Biochemist: A tyrosine on one of the target's helices meets a lysine, a methionine and a phenylalanine of our starting minibinder. The target is bacterial ribosome hibernation promoting factor.

Its sequence: MTIRITGRHLDITPALREYVQTRFQRLDRYDLKVGSLQVVLGVEKLRHTAEVVGTVNGKPLQAKTSTREMYASIDELIDRVDAQFRKWKGRLADHKPERVSKSRRRVGTA

The starting binder: SNLRRYRKVKTMRLSAIMTNKMIAFEAAVALGVPVSKMKLIKEEGRELTVRVRGDRYIIVRKGPEKDGHIWVEVYRELN

The predicted pose of the binder on its target:
């Protein structure tokens, strides 16, 4: 996937870039069609904010987290996106053509 | 921490808004090590003790903030 990282009142350093890229790249395991993701990291007073915006399988992806520690905000952001990817992956599995016969078999036969 | 048993290996100019964890991660990357291999062991005043791939480092905030930035020095434990 392609990830663009922007800082708001914060320079995007090699450490921040590597951390974000490595964490989002783990989401490739879900094998969803991800376009370009925009990740915005910002600092306002003592609040460290992490936000992602993009499109996955034609559906909008948006999440935003804020804590007092940038890496905690990024971790929470990734957890939320991971949960969303899991939900989307489960829906695709339920709608695949190979699963049509499963629908017919869910009605009791006892 | 006793710096006479350490050698300075990096000097960085970092944003003063960075937390100790952000500074530790910057140091790991500057040393060419993935941040997943870094552990922040101790925080004491202006000093951080970290372990990176088994090697111990002391990271020290130096001097006052200037233009929103602060100097940070990284010391590696001598063998």
């Amino acid at each position: 996937m392609t990830i663009r990282i922007t800082g708001r009142h914060l320079d995007i350093t090699p450490a921040l870039r590597e951390y974000v890229q490595t964490r989002f790249q783990r989401l490739d395991r879900y094998d969803l069609k991800v376009g370009s993701l925009q990740v915005v990291l910002g600092v306002e007073k003592l609040r460290h904010t992490a936000e992602v915006v993009g499109t996955v399988n034609g559906k909008p992806l948006q999440a935003k987290t804020s804590t007092r520690e940038m890496y905690a905000s990024i971790d929470e952001l990734i957890d939320r996106v991971d949960a969303q990817f899991r939900k989307w992956k489960g829906r695709l599995a339920d709608h695949k053509p190979e699963r049509v016969s499963k629908s017919r078999r869910r009605v009791g036969t006892a | 921490s006793n710096l006479r048993r350490y050698r300075k290996v990096k000097t960085m100019r970092l944003s003063a808004i960075m937390t100790n964890k952000m500074i530790a991660f910057e140091a790991a990357v500057a040393l060419g090590v993935p941040v997943s291999k870094m552990k922040l062991i101790k925080e004491e005043g202006r000093e951080l003790t970290v372990r990176v791939r088994g090697d111990r480092y002391i990271i020290v905030r130096k001097g006052p903030e200037k233009d929103g930035h602060i100097w940070v020095e990284v010391y590696r434990e001598l063998n």

Structural biologist: The structures are computed, and every verdict on binding is a prediction drawn from them, with nothing measured.

Biochemist: The first binder variant takes methionine 18 to phenylalanine and tryptophan 71 to aspartate. Met18 grazes target Thr13, and Trp71 has no lasting target contact. Is the target held more firmly?

Structural biologist: Yes, more firmly, as modelled, so this becomes the current lead. Phe18 rests against target Leu10 and Thr13, and binder Met22 gains target Leu16. The ring plausibly covers a nonpolar patch, though neither substitution is tested alone.

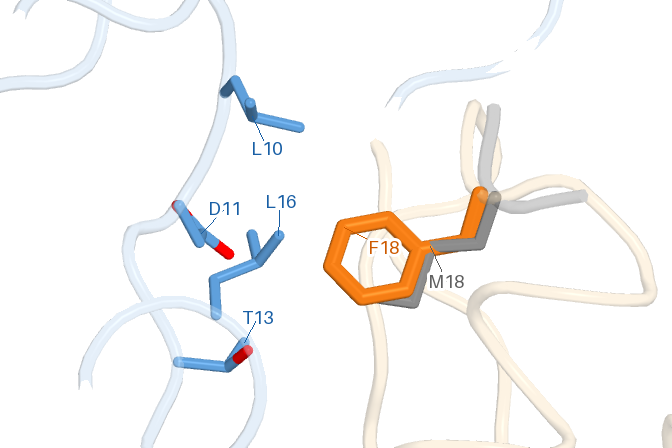
Binder methionine 18 (gray) to phenylalanine (orange), with target Leu10, Asp11, Thr13 and Leu16 (blue). Dashes in these pictures mark polar contacts in a single prediction; a bond that most other predictions lack is treated as absent in the text.

Biochemist: What is your estimate for isoleucine 17 to methionine with methionine 22 to arginine? Ile17 touches target Leu10 and Val43; Met22, in the first helix, touches target Leu16, Met70 and Tyr71.

Structural biologist: Binding weakens greatly, by this estimate, and no reliable pose emerges. Burying a charge among nonpolar side chains may be costly, but either substitution could contribute.

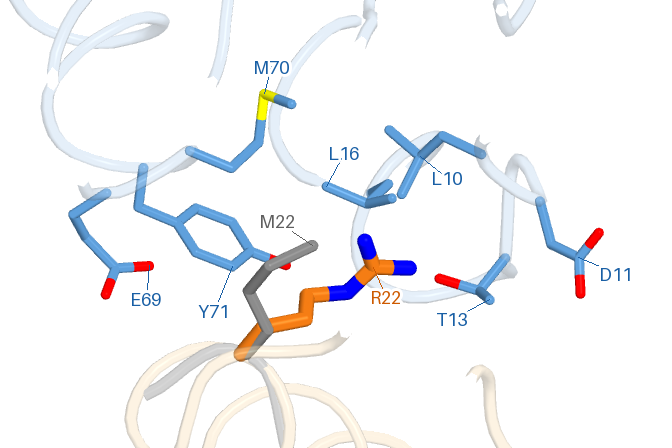
Methionine 22 to arginine, overlaid on the earlier pose, with target Leu16, Met70 and Tyr71.

Biochemist: Does methionine 22 to arginine strengthen binding when paired with threonine 19 to leucine? Thr19, in a loop, hydrogen-bonds to target Glu69.

Structural biologist: No, predicted binding gets far weaker, again without a trustworthy pose. Leucine cannot make that bond, and the arginine remains a suspect.

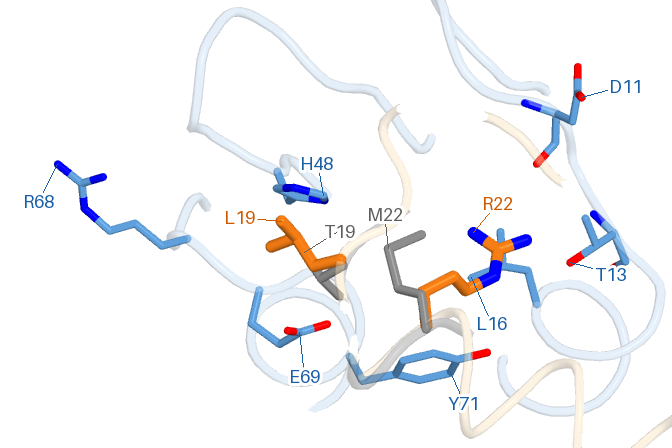
Methionine 22 to arginine and threonine 19 to leucine, overlaid on the earlier pose, with target Leu16, Glu69 and Tyr71.

Biochemist: Is isoleucine 17 to leucine, in the loop against target Leu10 and Val43, a gain or a loss?

Structural biologist: A predicted gain, and it joins the current lead. Leu17 keeps only Val43, while binder Met22 picks up target His48. Moving the side chain's branch point may let neighbouring residues settle better.

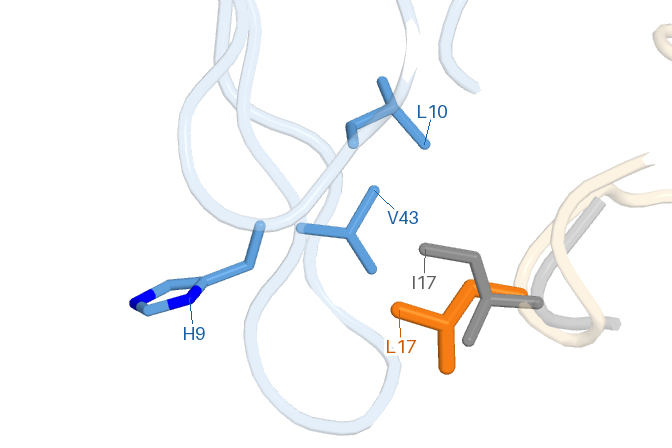
Isoleucine 17 to leucine, with target His9, Leu10 and Val43.

Biochemist: Binder His69, on a strand, hydrogen-bonds to target Asp11. Does histidine 69 to tryptophan make a weaker binder?

Structural biologist: Yes, far weaker in the prediction. Trp69 lies against Asp11 without the hydrogen bond, suggesting that bulk cannot replace a polar partner for this carboxylate.

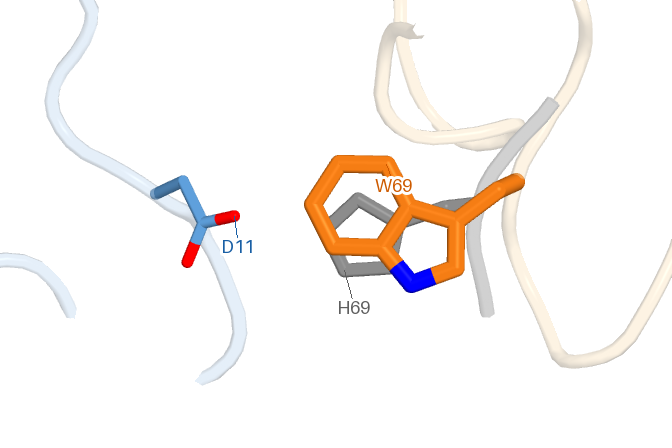
Histidine 69 to tryptophan, with target Asp11.

Biochemist: Suppose histidine 69 to tryptophan comes with glutamate 44 to arginine, at a strand position lacking stable target contact. Is the hold firmer than the current lead's?

Structural biologist: No, it is computed to be much less firm. Arg44 finds no steady partner and Trp69 only brushes target Asp11, so the missing bond probably still matters.

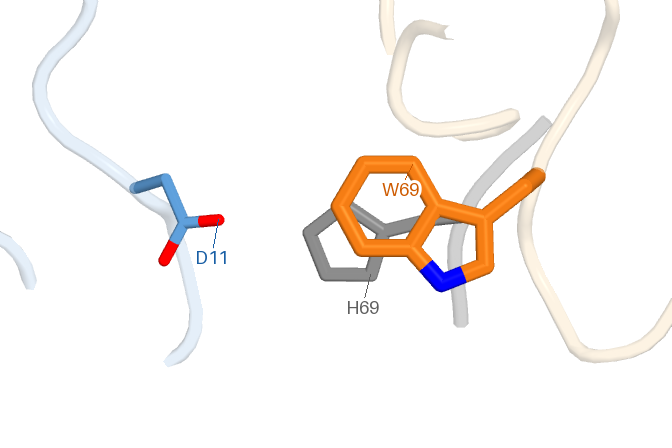
Histidine 69 to tryptophan in the paired variant, with target Asp11.

Biochemist: Binder Phe25 sits on the first helix against target Tyr19 and Tyr71. Does phenylalanine 25 to glutamine strengthen, weaken or preserve binding?

Structural biologist: It weakens predicted binding sharply, leaving the pose uncertain. A polar amide is probably a poor replacement for a ring beside tyrosines.

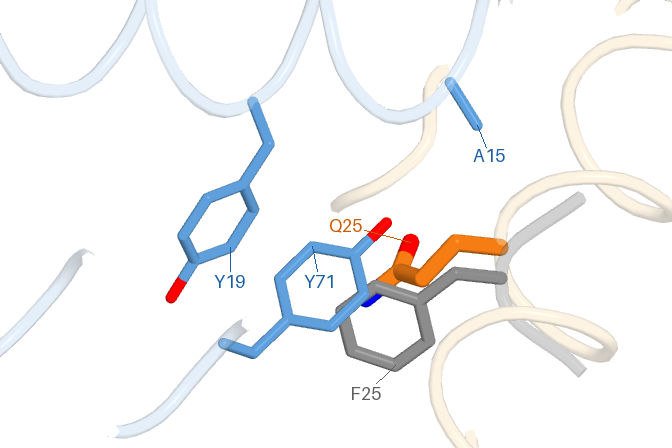
Phenylalanine 25 to glutamine, with target Ala15, Tyr19 and Tyr71.

Biochemist: Do threonine 19 to serine and lysine 21 to tyrosine strengthen binding? Thr19 now touches target His48 as well as Glu69, and Lys21 touches target Glu69 and Tyr71.

Structural biologist: No, modelled binding is far weaker, with no dependable placement. Serine lacks threonine's methyl, and tyrosine removes a positive charge near Glu69; either could hurt.

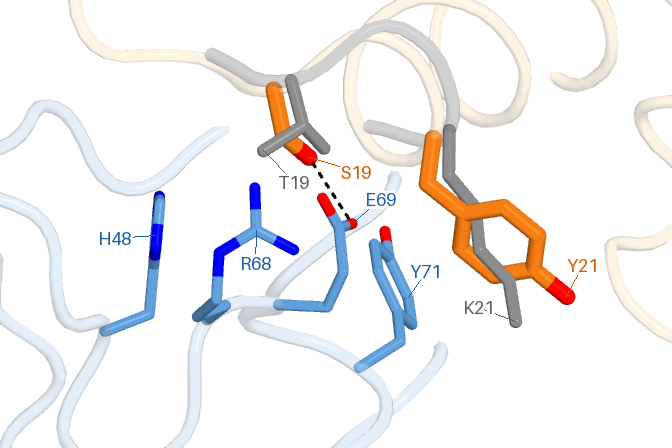
Threonine 19 to serine and lysine 21 to tyrosine, with target His48, Glu69 and Tyr71.

Biochemist: Is phenylalanine 18 to tyrosine, over target Leu10 and Thr13, a gain or a loss?

Structural biologist: A large predicted loss. Tyr18 keeps that packing and hydrogen-bonds to target Thr13 and the Asp11 backbone. Binder Glu26 gains a bond to target Ala15's backbone, while binder Phe25 loses target Tyr19. These contacts don't readily explain the drop.

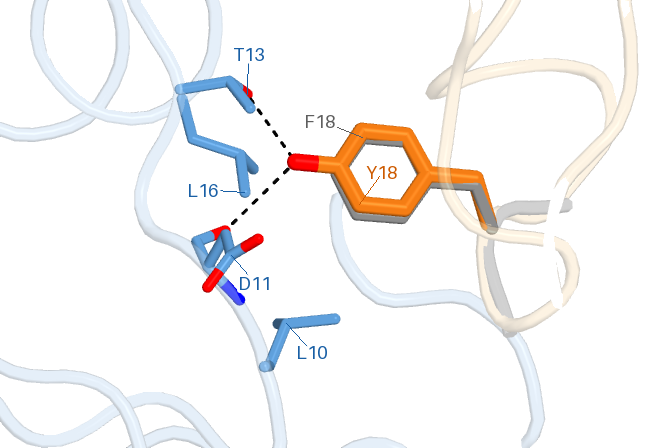
Phenylalanine 18 to tyrosine, with target Leu10, Asp11 and Thr13.

Biochemist: Does phenylalanine 25 to arginine, against target Tyr19 and Tyr71, make a weaker binder?

Structural biologist: Yes, it is expected to be much weaker. Arg25 still touches both tyrosines, so the cost may lie in swapping a rigid nonpolar ring for a flexible, charged chain.

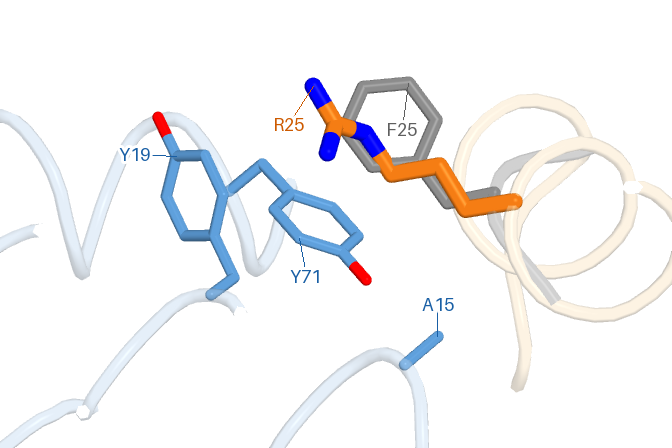
Phenylalanine 25 to arginine, with target Tyr19 and Tyr71.

Biochemist: Is the target bound more firmly with threonine 19 to arginine, at the contact with target His48 and Glu69?

Structural biologist: No, far less firmly, as computed. Arg19 keeps His48 and bonds to target Arg68's backbone, but loses Glu69. Its charge also sits near Arg68's, and they probably repel.

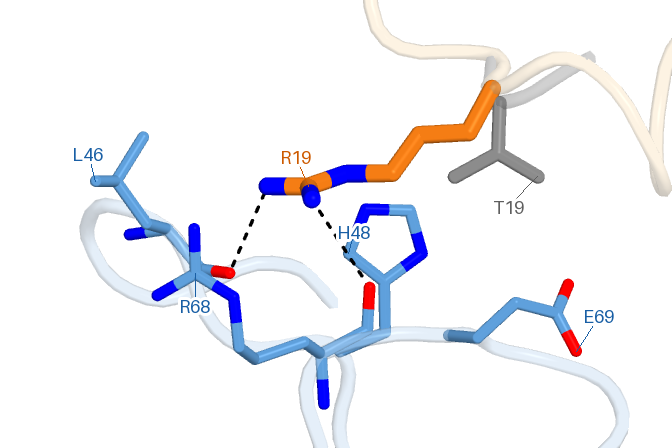
Threonine 19 to arginine, with target His48, Arg68 and Glu69.

Biochemist: What is your estimate for phenylalanine 18 to glutamine, replacing the ring on target Leu10 and Thr13?

Structural biologist: Predicted binding weakens greatly, and no convincing pose appears. That patch seems to prefer a broad nonpolar face.

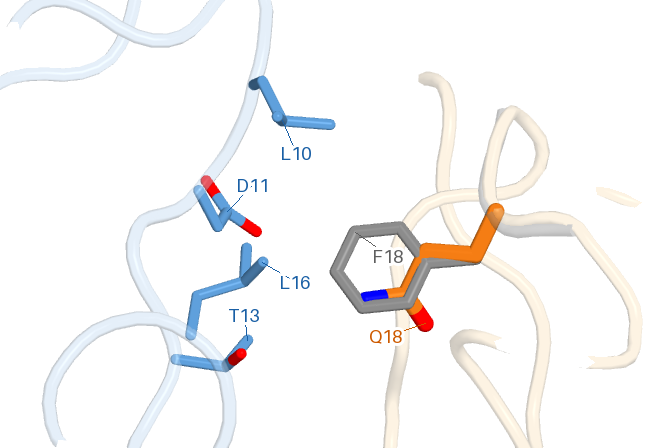
Phenylalanine 18 to glutamine, overlaid on the earlier pose, with target Leu10, Thr13 and Leu16.

Biochemist: Does threonine 19 to asparagine, beside target His48 and Glu69, strengthen binding?

Structural biologist: No, it gets far weaker in the model, with the pose unresolved. Asparagine can donate hydrogen bonds too, so threonine's compact, branched shape probably matters.

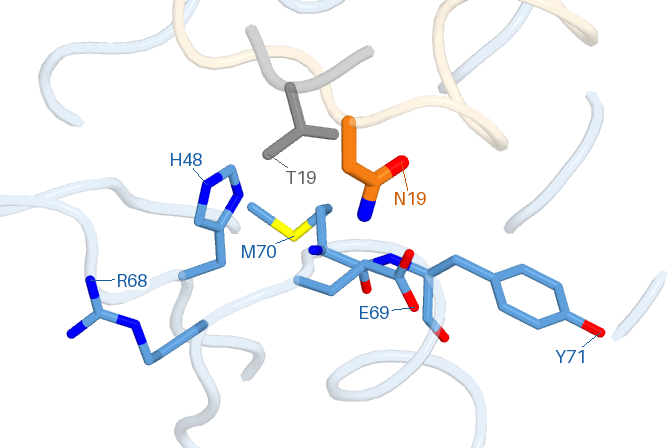
Threonine 19 to asparagine, with target His48, Arg68 and Glu69.

Biochemist: Is phenylalanine 25 to isoleucine with valine 29 to proline a gain or a loss? Phe25 meets the target's tyrosines, and Val29, on the same helix, meets target Ala15.

Structural biologist: A heavy predicted loss, without a credible pose. Isoleucine removes the ring and proline may distort the helix, but their effects cannot be separated.

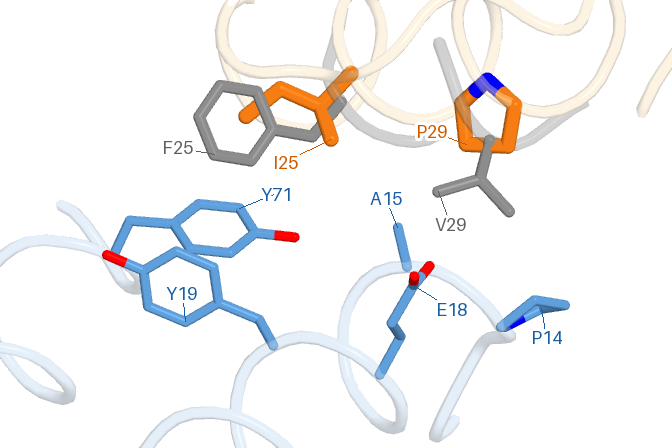
Phenylalanine 25 to isoleucine and valine 29 to proline, overlaid on the earlier pose, with target Ala15, Tyr19 and Tyr71.

Biochemist: Does phenylalanine 25 to leucine alone, at those same tyrosines, weaken the binder?

Structural biologist: Yes, greatly, by prediction. Leu25 touches only target Tyr71, and binder Met22 loses target His48. Being nonpolar seems insufficient here without a flat aromatic face.

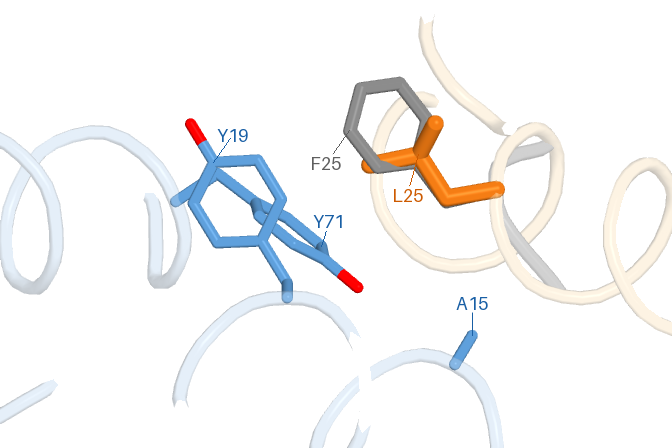
Phenylalanine 25 to leucine, with target Tyr19 and Tyr71.

Biochemist: Binder Met38, on a strand, makes no persistent target contact. Does methionine 38 to alanine give a firmer hold?

Structural biologist: Yes, firmer as modelled, making this the current lead. Ala38 has no steady contact either, but binder Phe18 reaches target Leu16, and binder Glu26 bonds to the backbone of target Ala15 and Leu16. Binder Phe25 loses target Tyr19, so that contact appears dispensable. The binder may seat differently, though the contacts don't reveal why.

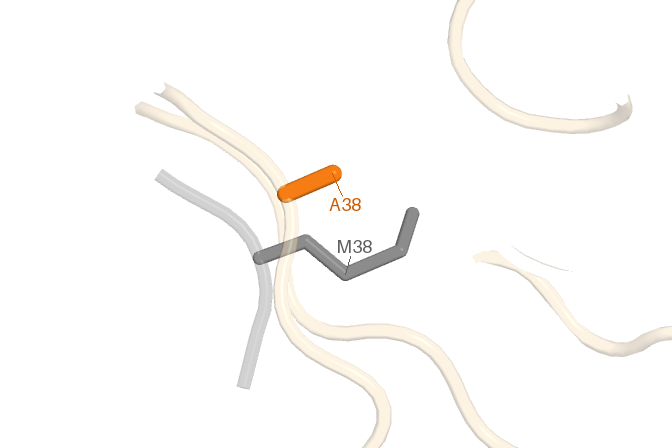
Methionine 38 to alanine, with no target residue near enough to draw.

Biochemist: On this background, does phenylalanine 18 to tyrosine strengthen, weaken or preserve binding? Phe18 now covers target Leu10, Thr13 and Leu16.

Structural biologist: It weakens predicted binding. Tyr18 keeps those contacts and bonds to target Thr13 and the backbone of Asp11 and Thr13. Binder Lys21 gains a salt bridge to target Glu69, but binder Thr19 loses its hold on that glutamate. In both tyrosine variants, the new bonds may not repay stripping water from the hydroxyl.

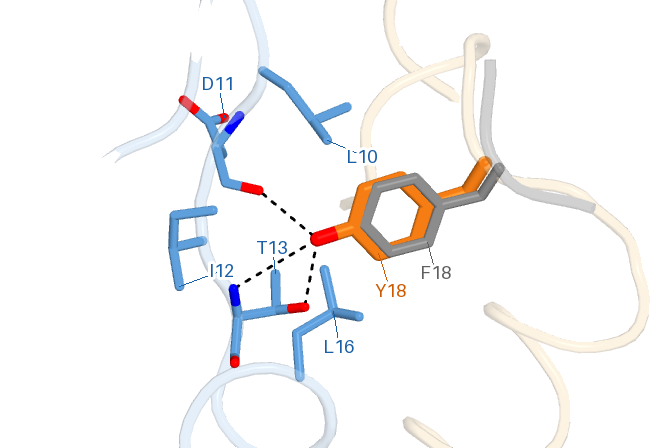
Phenylalanine 18 to tyrosine, with target Leu10, Asp11, Thr13 and Leu16.

Biochemist: Which design comes out best overall?

Structural biologist: The one carrying isoleucine 17 to leucine, methionine 18 to phenylalanine, methionine 38 to alanine and tryptophan 71 to aspartate. It is predicted to bind far better than the start, with a confidently modelled interface.

Its sequence: SNLRRYRKVKTMRLSALFTNKMIAFEAAVALGVPVSKAKLIKEEGRELTVRVRGDRYIIVRKGPEKDGHIDVEVYRELN

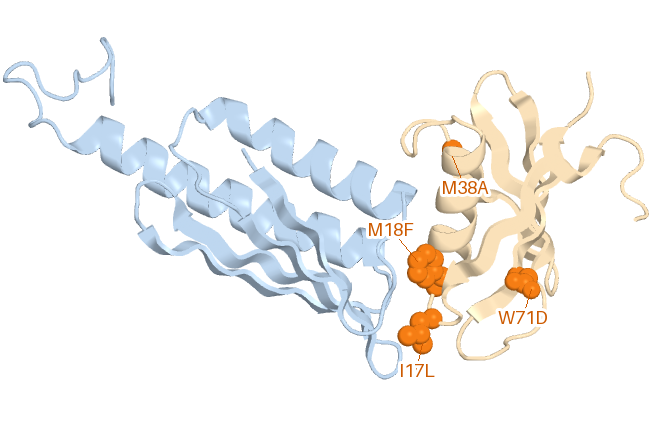
The final complex, target pale blue and binder pale orange, with side chains that differ from the start as orange spheres.

Biochemist: So what does this target want from a binder?

Structural biologist: The predictions favor a nonpolar centre: leucine at binder position 17 against target Val43, phenylalanine at 18 over target Leu10, Thr13 and Leu16, methionine at 22 among target Leu16, His48, Met70 and Tyr71, and phenylalanine at 25 on target Tyr71. Around it, they favor well-fitted hydrogen bonds, from binder Thr19 to target Glu69 and binder His69 to target Asp11. Binder Glu26 also bonds to target Thr13 and nearby backbone, though no variant tests it. Away from the interface, they prefer alanine to methionine at binder position 38.

They disfavor polar groups at binder position 18, losing the ring at 25, arginine or asparagine at 19, and tryptophan at 69. Arginine at 22 and proline at 29 also look risky, though both appear only alongside other substitutions.